Side-chain chemistry at a nanobody interface with DsrE

The chosen site on the sulfur reduction protein DsrE from Sulfobacillus mixes acidic and basic side chains with nonpolar surface and exposed backbone. A binder must cover this patchwork while compensating the polar groups it takes out of water. Every statement about binding here is inferred from predicted structures, and nothing has been measured.

Target sequence: MAKLLVLIVSGPNDPAKVKAGLGFSIVSQQSEQVDDVKICFFADGVEVLAPGAIQPFESLIHKVQELGIFTMACQLHAEQKHLDDVIRKEQPTIDLHYVGEDLVKALTEGYQFVSF

Starting nanobody: EVQLVESGGGLVEAGGSLRLSCVASGLTSDNYVMAWFRQVPGQEREFVSHILWRYGSAYYADSVKGRFTISRDNAKNAMYLQMNELKPDDTAVYYCAAVVKKKRPVTEPEAYAFWGQGTQVTVSS

This is the structural model for those sequences.
């Protein structure tokens, strides 16, 4: 059965792609054919989590959390955008860390990557 | 053959603290969601908190945020609920629960495949 890593690379200025990624994560988590789903906000995607940008996505993010989908965000990209402190404070359910080795490990563990 | 055993319940005065434990056996992976629910007689089980076992990520019901802390100890296969600033409204039987497949919201009792027998918490005014 499939294992899925959903990589959200689009920022809040492309809300259709961000919503599609979050929505696909939800549908996939509910499927009998998917063993696990992870979400990673990466590159411009970390901007989605900022207080001024998150509002259009809050209902989908809430549903992701209700389904217990593991959600992480890249600390390096957040630091480069000066968002790391505010994301850590405002989004404590999102695991903010340096995700590079975890993404490589996910490949070796057989996760299929889909980017939005 | 997953078995969950709660302990640590008891009688405490309002404003007091208790720490609940749930020891799990028969877990075949680390991809479990584990949770605490509570139940008052005649009512449905109410979500309290869950933890993603592999990652330690926690989520709380609004009614307990800031007062309760869920945690786990991988070496002991144990989950804990630290309950501070207890109120009479926290009086209930507390259950631990576990699931691997997350088809339903993990805030709903119907999401969970395995349940403990419960431990009574009574908060006196």
């Amino acid at each position: 059965m499939a294992k899925l890593l959903v990589l959200i690379v689009s920022g809040p200025n492309d809300p259709a792609k961000v919503k599609a990624g979050l929505g696909f994560s939800i549908v996939s988590q509910q499927s009998e054919q998917v063993d696990d789903v992870k979400i990673c906000f990466f590159a411009d995607g970390v901007e989605v989590l900022a207080p001024g940008a998150i509002q259009p996505f809050e209902s989908l993010i809430h549903k992701v959390q209700e389904l217990g989908i593991f959600t992480m965000a890249c600390q390096l990209h957040a630091e480069q955008k000066h968002l790391d402190d505010v994301i850590r404070k405002e989004q404590p359910t999102i695991d903010l860390h340096y995700v590079g080795e975890d993404l490589v490990k996910a490949l070796t563990e057989g996760y299929q990557f889909v980017s939005f | 053959e997953v078995q969950l055993v709660e302990s640590g319940g008891g009688l405490v005065e309002a404003g007091g603290s208790l720490r609940l434990s749930c020891v799990a056996s028969g877990l075949t992976s680390d991809n479990y969601v584990m949770a605490w629910f509570r139940q008052v007689p005649g009512q449905e089980r109410e979500f309290v908190s869950h933890i993603l076992w592999r990652y330690g990520s926690a989520y709380y019901a609004d009614s307990v945020k800031g007062r309760f802390t869920i945690s786990r100890d991988n070496a002991k296969n144990a989950m804990y609920l630290q309950m501070n600033e207890l109120k009479p409204d926290d009086t209930a039987v507390y259950y631990c629960a576990a699931v691997v497949k997350k088809k339903r919201p993990v805030t709903e009792p119907e999401a969970y495949a395995f349940w403990g027998q419960g431990t009574q918490v009574t908060v006196s005014s």

Numbering is sequential along each chain. All replacements are in the binder, and each design is made from, and compared with, the best so far, called the parent sequence. Initially, binder L52 and Y55 in CDR2 lie against target F70, while K102 and V106 in CDR3 hydrogen-bond to the backbone of target G68 and E66, respectively.

The first design, N31R, replaces a CDR1 asparagine that grazes target D35 and D36. It likely loses to the parent on binding by a wide margin. No reliable complex emerges, so the contacts cannot explain why arginine fails beside these acids.

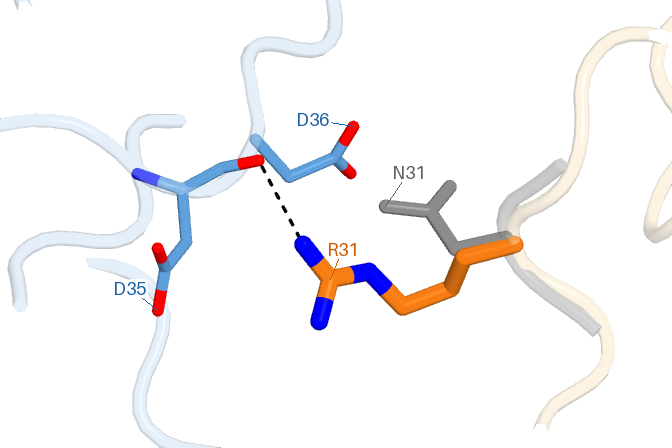
N31R near target D35 and D36, with the old side chain gray, the new one orange and target residues blue. In every panel, a dashed line is a polar contact in that particular model; some don't hold up in repeat predictions, and the text doesn't count them.

The next design combines Y55I, K102R and K103G. Y55 hydrogen-bonds to target K38 and rests on F70, K102 meets target Q29 and G68, and K103 brushes target Q30 and E32. The set is predicted to be strongly detrimental to binding. Its placement is uncertain, and no single replacement can be blamed.

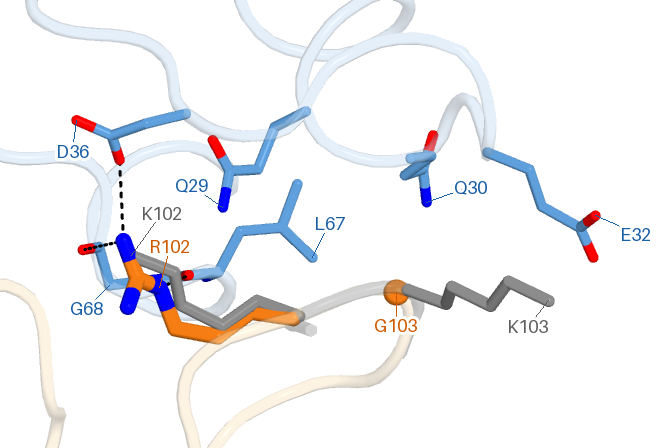
K102R and K103G with target Q29, Q30, E32, D36, L67 and G68.

H50G, Y55F and P105S alter the same tyrosine and two residues that skim the target, H50 at Q65 and P105 at E66 and L67. The change seems to hurt predicted binding badly. No dependable pose results, perhaps through loss of the hydroxyl or added backbone flexibility.

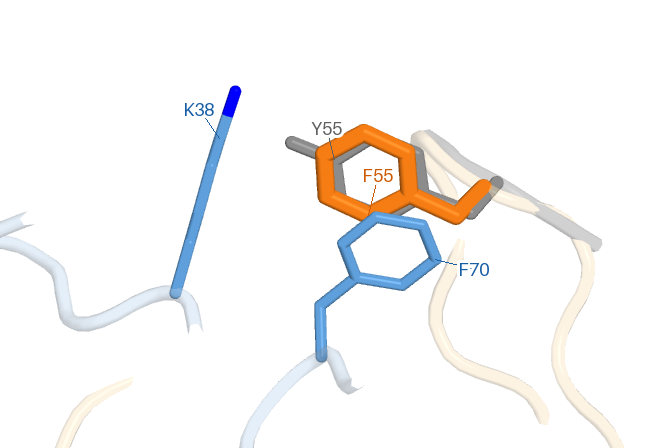
Y55F, laid onto the earlier design's pose, with target K38 and F70.

N31R, Y55D and S57L together change the asparagine near the target's aspartates, the tyrosine on target K38 and F70, and a serine at the edge of F70. Predicted affinity falls far below the parent's. The model again settles on no clear complex, and N31R alone could account for that.

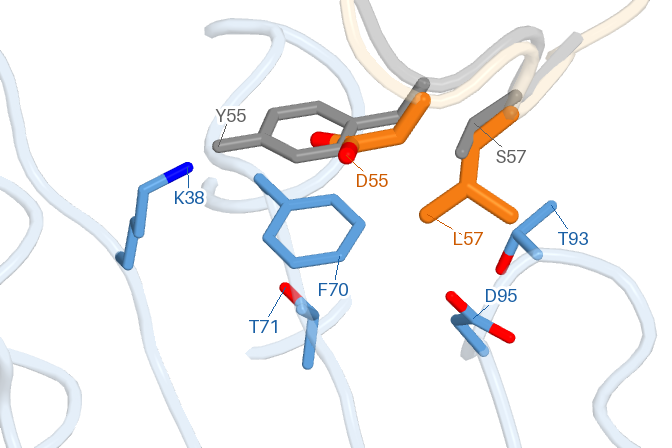
Y55D and S57L with target K38, F70, T71, T93 and D95.

H50F replaces the histidine at the base of CDR2 that lightly touches target Q65. Computed binding improves greatly, and this becomes the parent. F50 lies against target G68. Glycine has no side chain, so it probably leaves a flat surface that a nonpolar ring covers well.

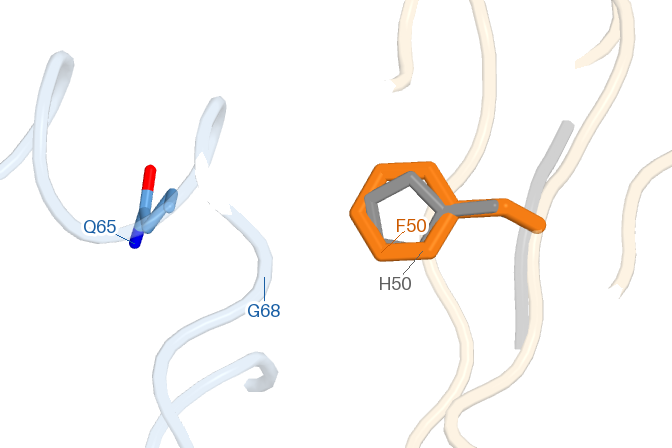
H50F with target Q65 and G68.

N31Y, K102R and V106L follow. In this parent, N31 grazes the target's aspartates, K102 touches target Q29 and forms a salt bridge with D36, and V106 pairs with the backbone of target E66. The combination likely wins on binding and is carried forward. Y31 packs against target K3, D35 and D36. R102 keeps the salt bridge and hydrogen-bonds to the backbone of target L67 and G68, while L106 keeps its backbone pairing and reaches L67. Larger side chains plausibly fill the interface better, although the credit cannot be divided.

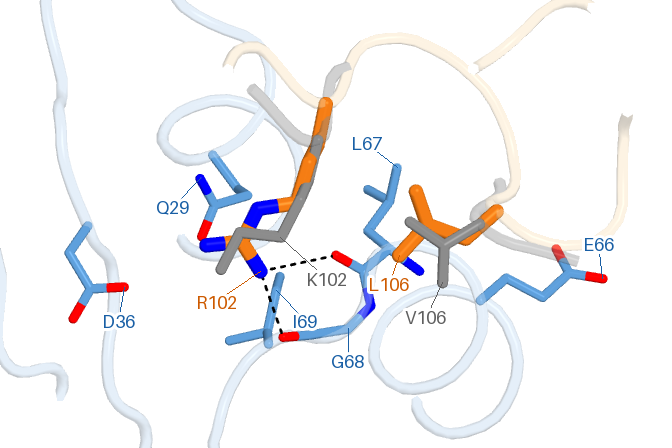
K102R and V106L with target Q29, D36, E66, L67, G68 and I69.

Y55W, K101H and R102Y replace the tyrosine now hydrogen-bonded to target D36 and the residues salt-bridged to target D35 and D36. The trio is predicted to be highly detrimental to binding. No trustworthy pose remains, possibly because positive charge is withdrawn from an acidic patch.

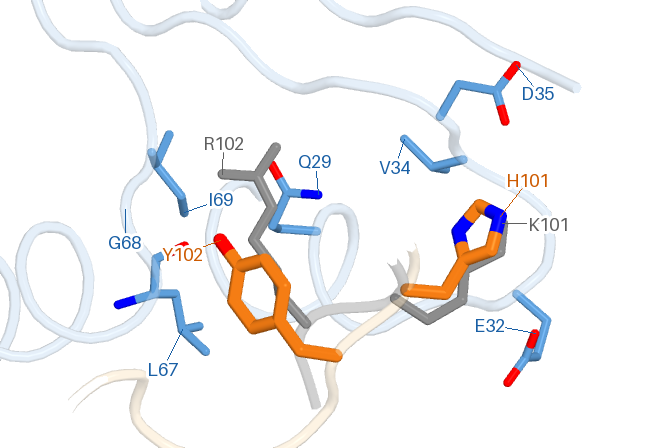
R102Y and K101H, laid onto the earlier design's pose, with target Q29, E32, D35, L67 and G68.

Y31N, F50H and R54A undo the packing near the target's aspartates and G68, and remove an arginine now salt-bridged to target E109. The change seems to hurt modelled binding severely. N31 makes only glancing contact, and H50 and A54 make none consistently. Reversing the beneficial H50F probably contributes, leaving the value of R54 unresolved.

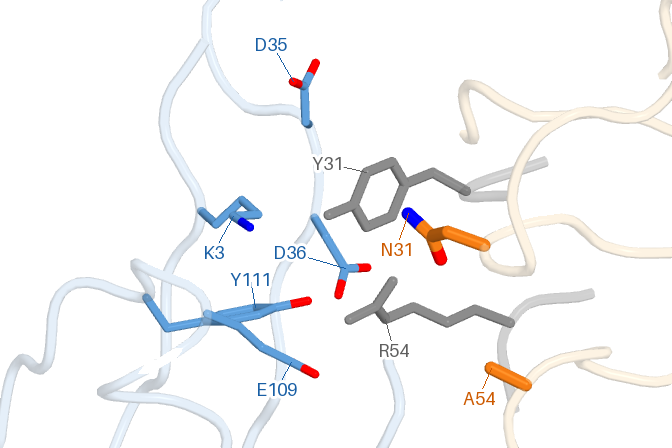
Y31N and R54A with target K3, D35, D36, E109 and Y111.

Y55F alone removes the hydroxyl from a tyrosine that hydrogen-bonds to target D36 and packs against D36, K38 and F70. Predicted affinity drops sharply relative to the parent. F55 retains only F70, and binder R54 now lies near the like-charged target K105. The hydroxyl appears to hold the ring in place, which a purely nonpolar side chain cannot do.

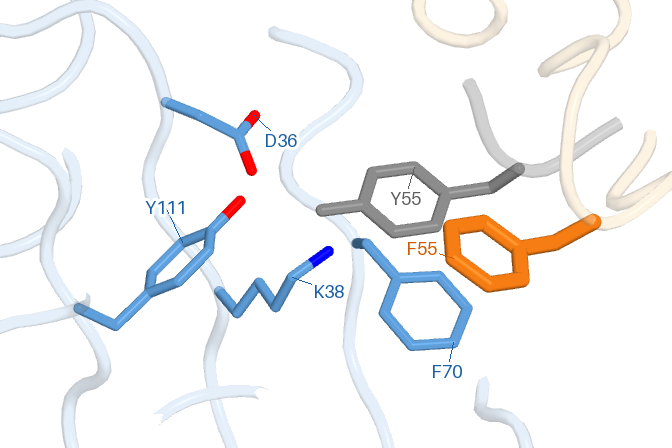
Y55F with target D36, K38, F70 and Y111.

Y31M, Y59A and K101R alter the ring on target K3, D35 and D36, a CDR2 tyrosine on target T93, and the lysine paired with target D35. Computed binding is reduced. R101 bridges target E32 and D35 and touches M1, but M31 keeps only D36, and A59 has no lasting contact. Lost packing may outweigh the added charge pairing.

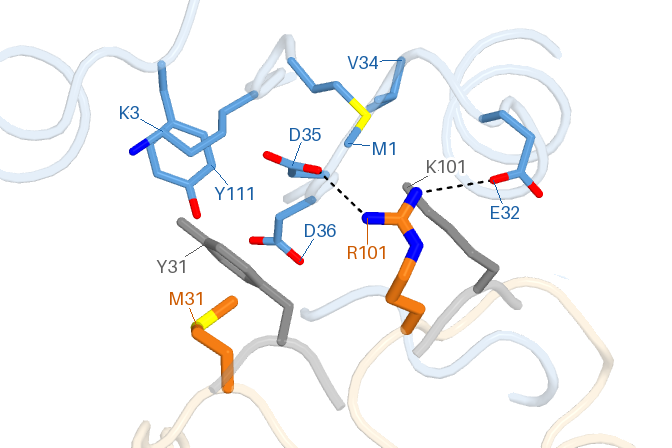
K101R and Y31M with target M1, K3, E32, D35, D36 and Y111.

Y59L, V99A and V100E change the tyrosine on target T93 and two CDR3 valines with no persistent target contact. This design likely beats the parent on binding and takes its place. L59 packs against target Q65, while A99 and E100 remain out of contact. Binder Y31 gains a hydrogen bond to target Y111, S57 settles on target F70, and K101 pairs with target E32 instead of D35. The loops may sit slightly differently, but no replacement is isolated as the cause.

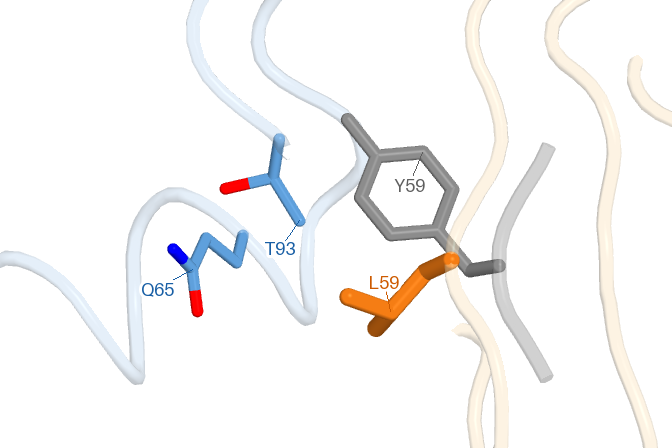
Y59L with target Q65 and T93.

R102L replaces the arginine that salt-bridges target D36 and makes backbone hydrogen bonds with target Q29 and G68. It is predicted to be very detrimental to binding. L102 merely brushes target Q29 and L67, presumably because leucine offers neither charge nor side-chain hydrogen-bond donors.

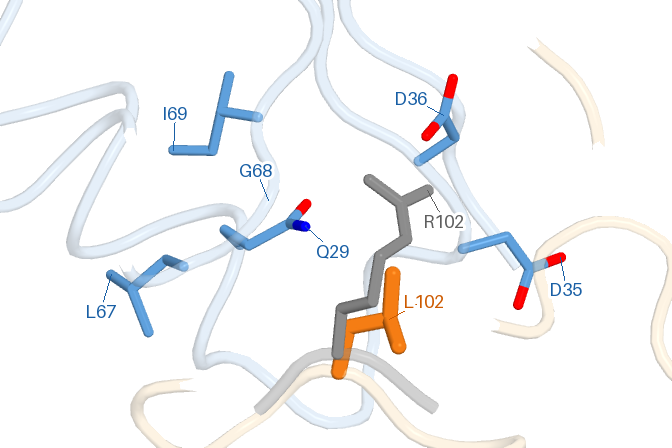
R102L with target Q29, D35, D36, L67, G68 and I69.

R102E reverses the charge of that same partner of target D36. The change seems to hurt predicted binding greatly. E102 holds no stable contact, and binder Y31 and Y55 lose their hydrogen bonds to target Y111. Repulsion from D36 is plausible, though the leucine result suggests that losing the cationic donor is damaging enough.

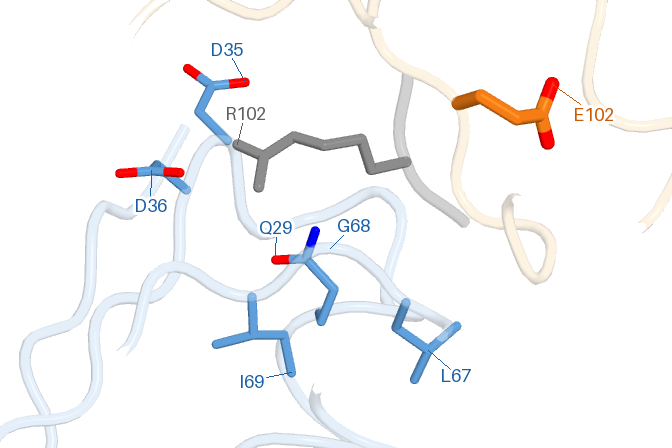
R102E with target Q29, D35, D36, L67, G68 and I69.

L52H replaces the CDR2 leucine packed on target G68 and F70. Predicted affinity is far lower than the parent's. H52 scarcely reaches G68, and binder Y55 hydrogen-bonds to target K38 in place of D36. As at position 50, polar histidine seems a poor cover for this patch.

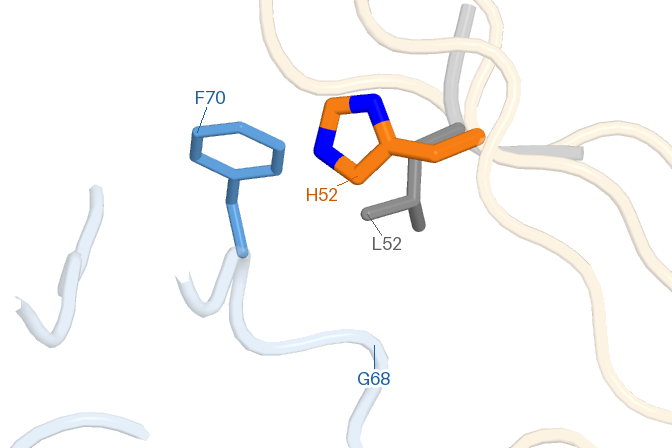
L52H with target G68 and F70.

Y31F removes the hydroxyl from the tyrosine that lies on target D35 and D36 and hydrogen-bonds to target Y111. Computed binding is essentially unchanged, and the parent is retained. F31 packs against target K3, D35 and D36, suggesting that the ring suffices here, unlike at position 55.

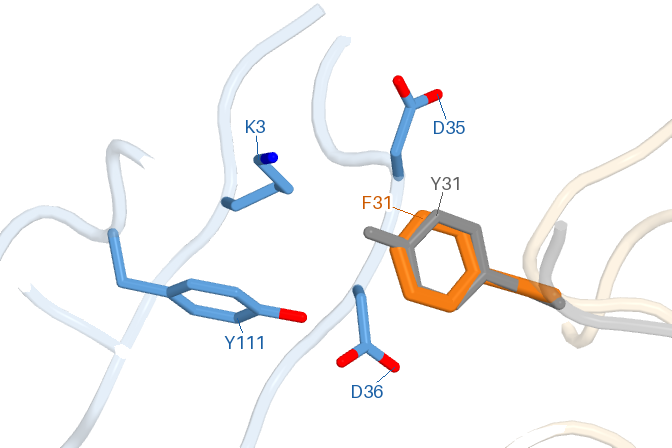
Y31F with target K3, D35, D36 and Y111.

R54D, R102S and P105L replace the arginines paired with target E109 and D36, and the proline skimming target E66 and L67. The design likely loses heavily on binding. L105 packs against target K63, E66 and L67, but D54 makes no sustained contact and S102 only grazes target Q29. The new packing apparently cannot offset the lost salt bridges.

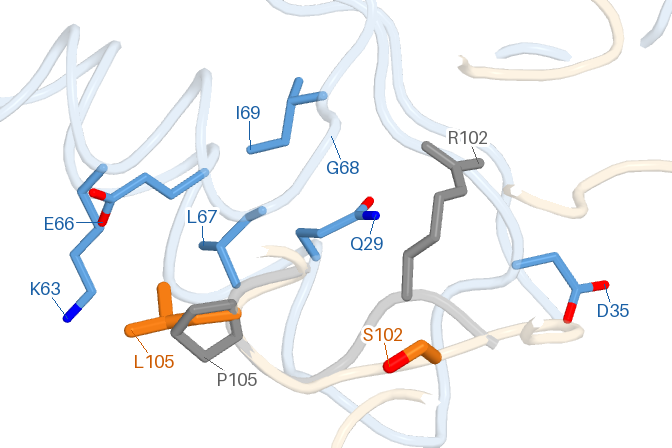
R102S and P105L with target Q29, D35, K63, E66, L67, G68 and I69.

The best design overall carries N31Y, H50F, Y59L, V99A, V100E, K102R and V106L. Its interface is modelled with confidence, and it is predicted to bind far better than the starting nanobody.

Final nanobody: EVQLVESGGGLVEAGGSLRLSCVASGLTSDYYVMAWFRQVPGQEREFVSFILWRYGSALYADSVKGRFTISRDNAKNAMYLQMNELKPDDTAVYYCAAAEKRKRPLTEPEAYAFWGQGTQVTVSS

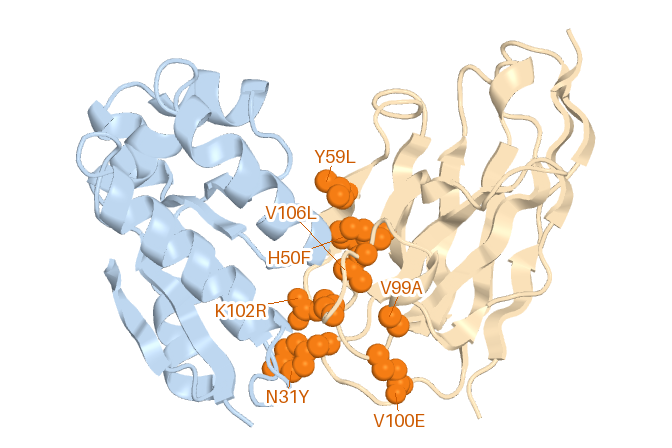
The whole final complex, with the target pale blue, the binder pale orange and side chains differing from the start as orange spheres.

The predictions favor nonpolar cover over target G68 and F70, supplied by binder F50 and L52, and polar partners for target D36, supplied by the Y55 hydroxyl and a positive side chain at 102, arginine in the best design. Position 31 accepts either tyrosine or phenylalanine against the target's aspartates. Binder R54 with target E109, K101 with E32, L59 with Q65 and L106 with E66 and L67 extend the interface, though none is tested alone. The predictions argue against histidine at 50 or 52, arginine at 31, loss of the hydroxyl at 55, and a nonpolar or acidic residue at 102.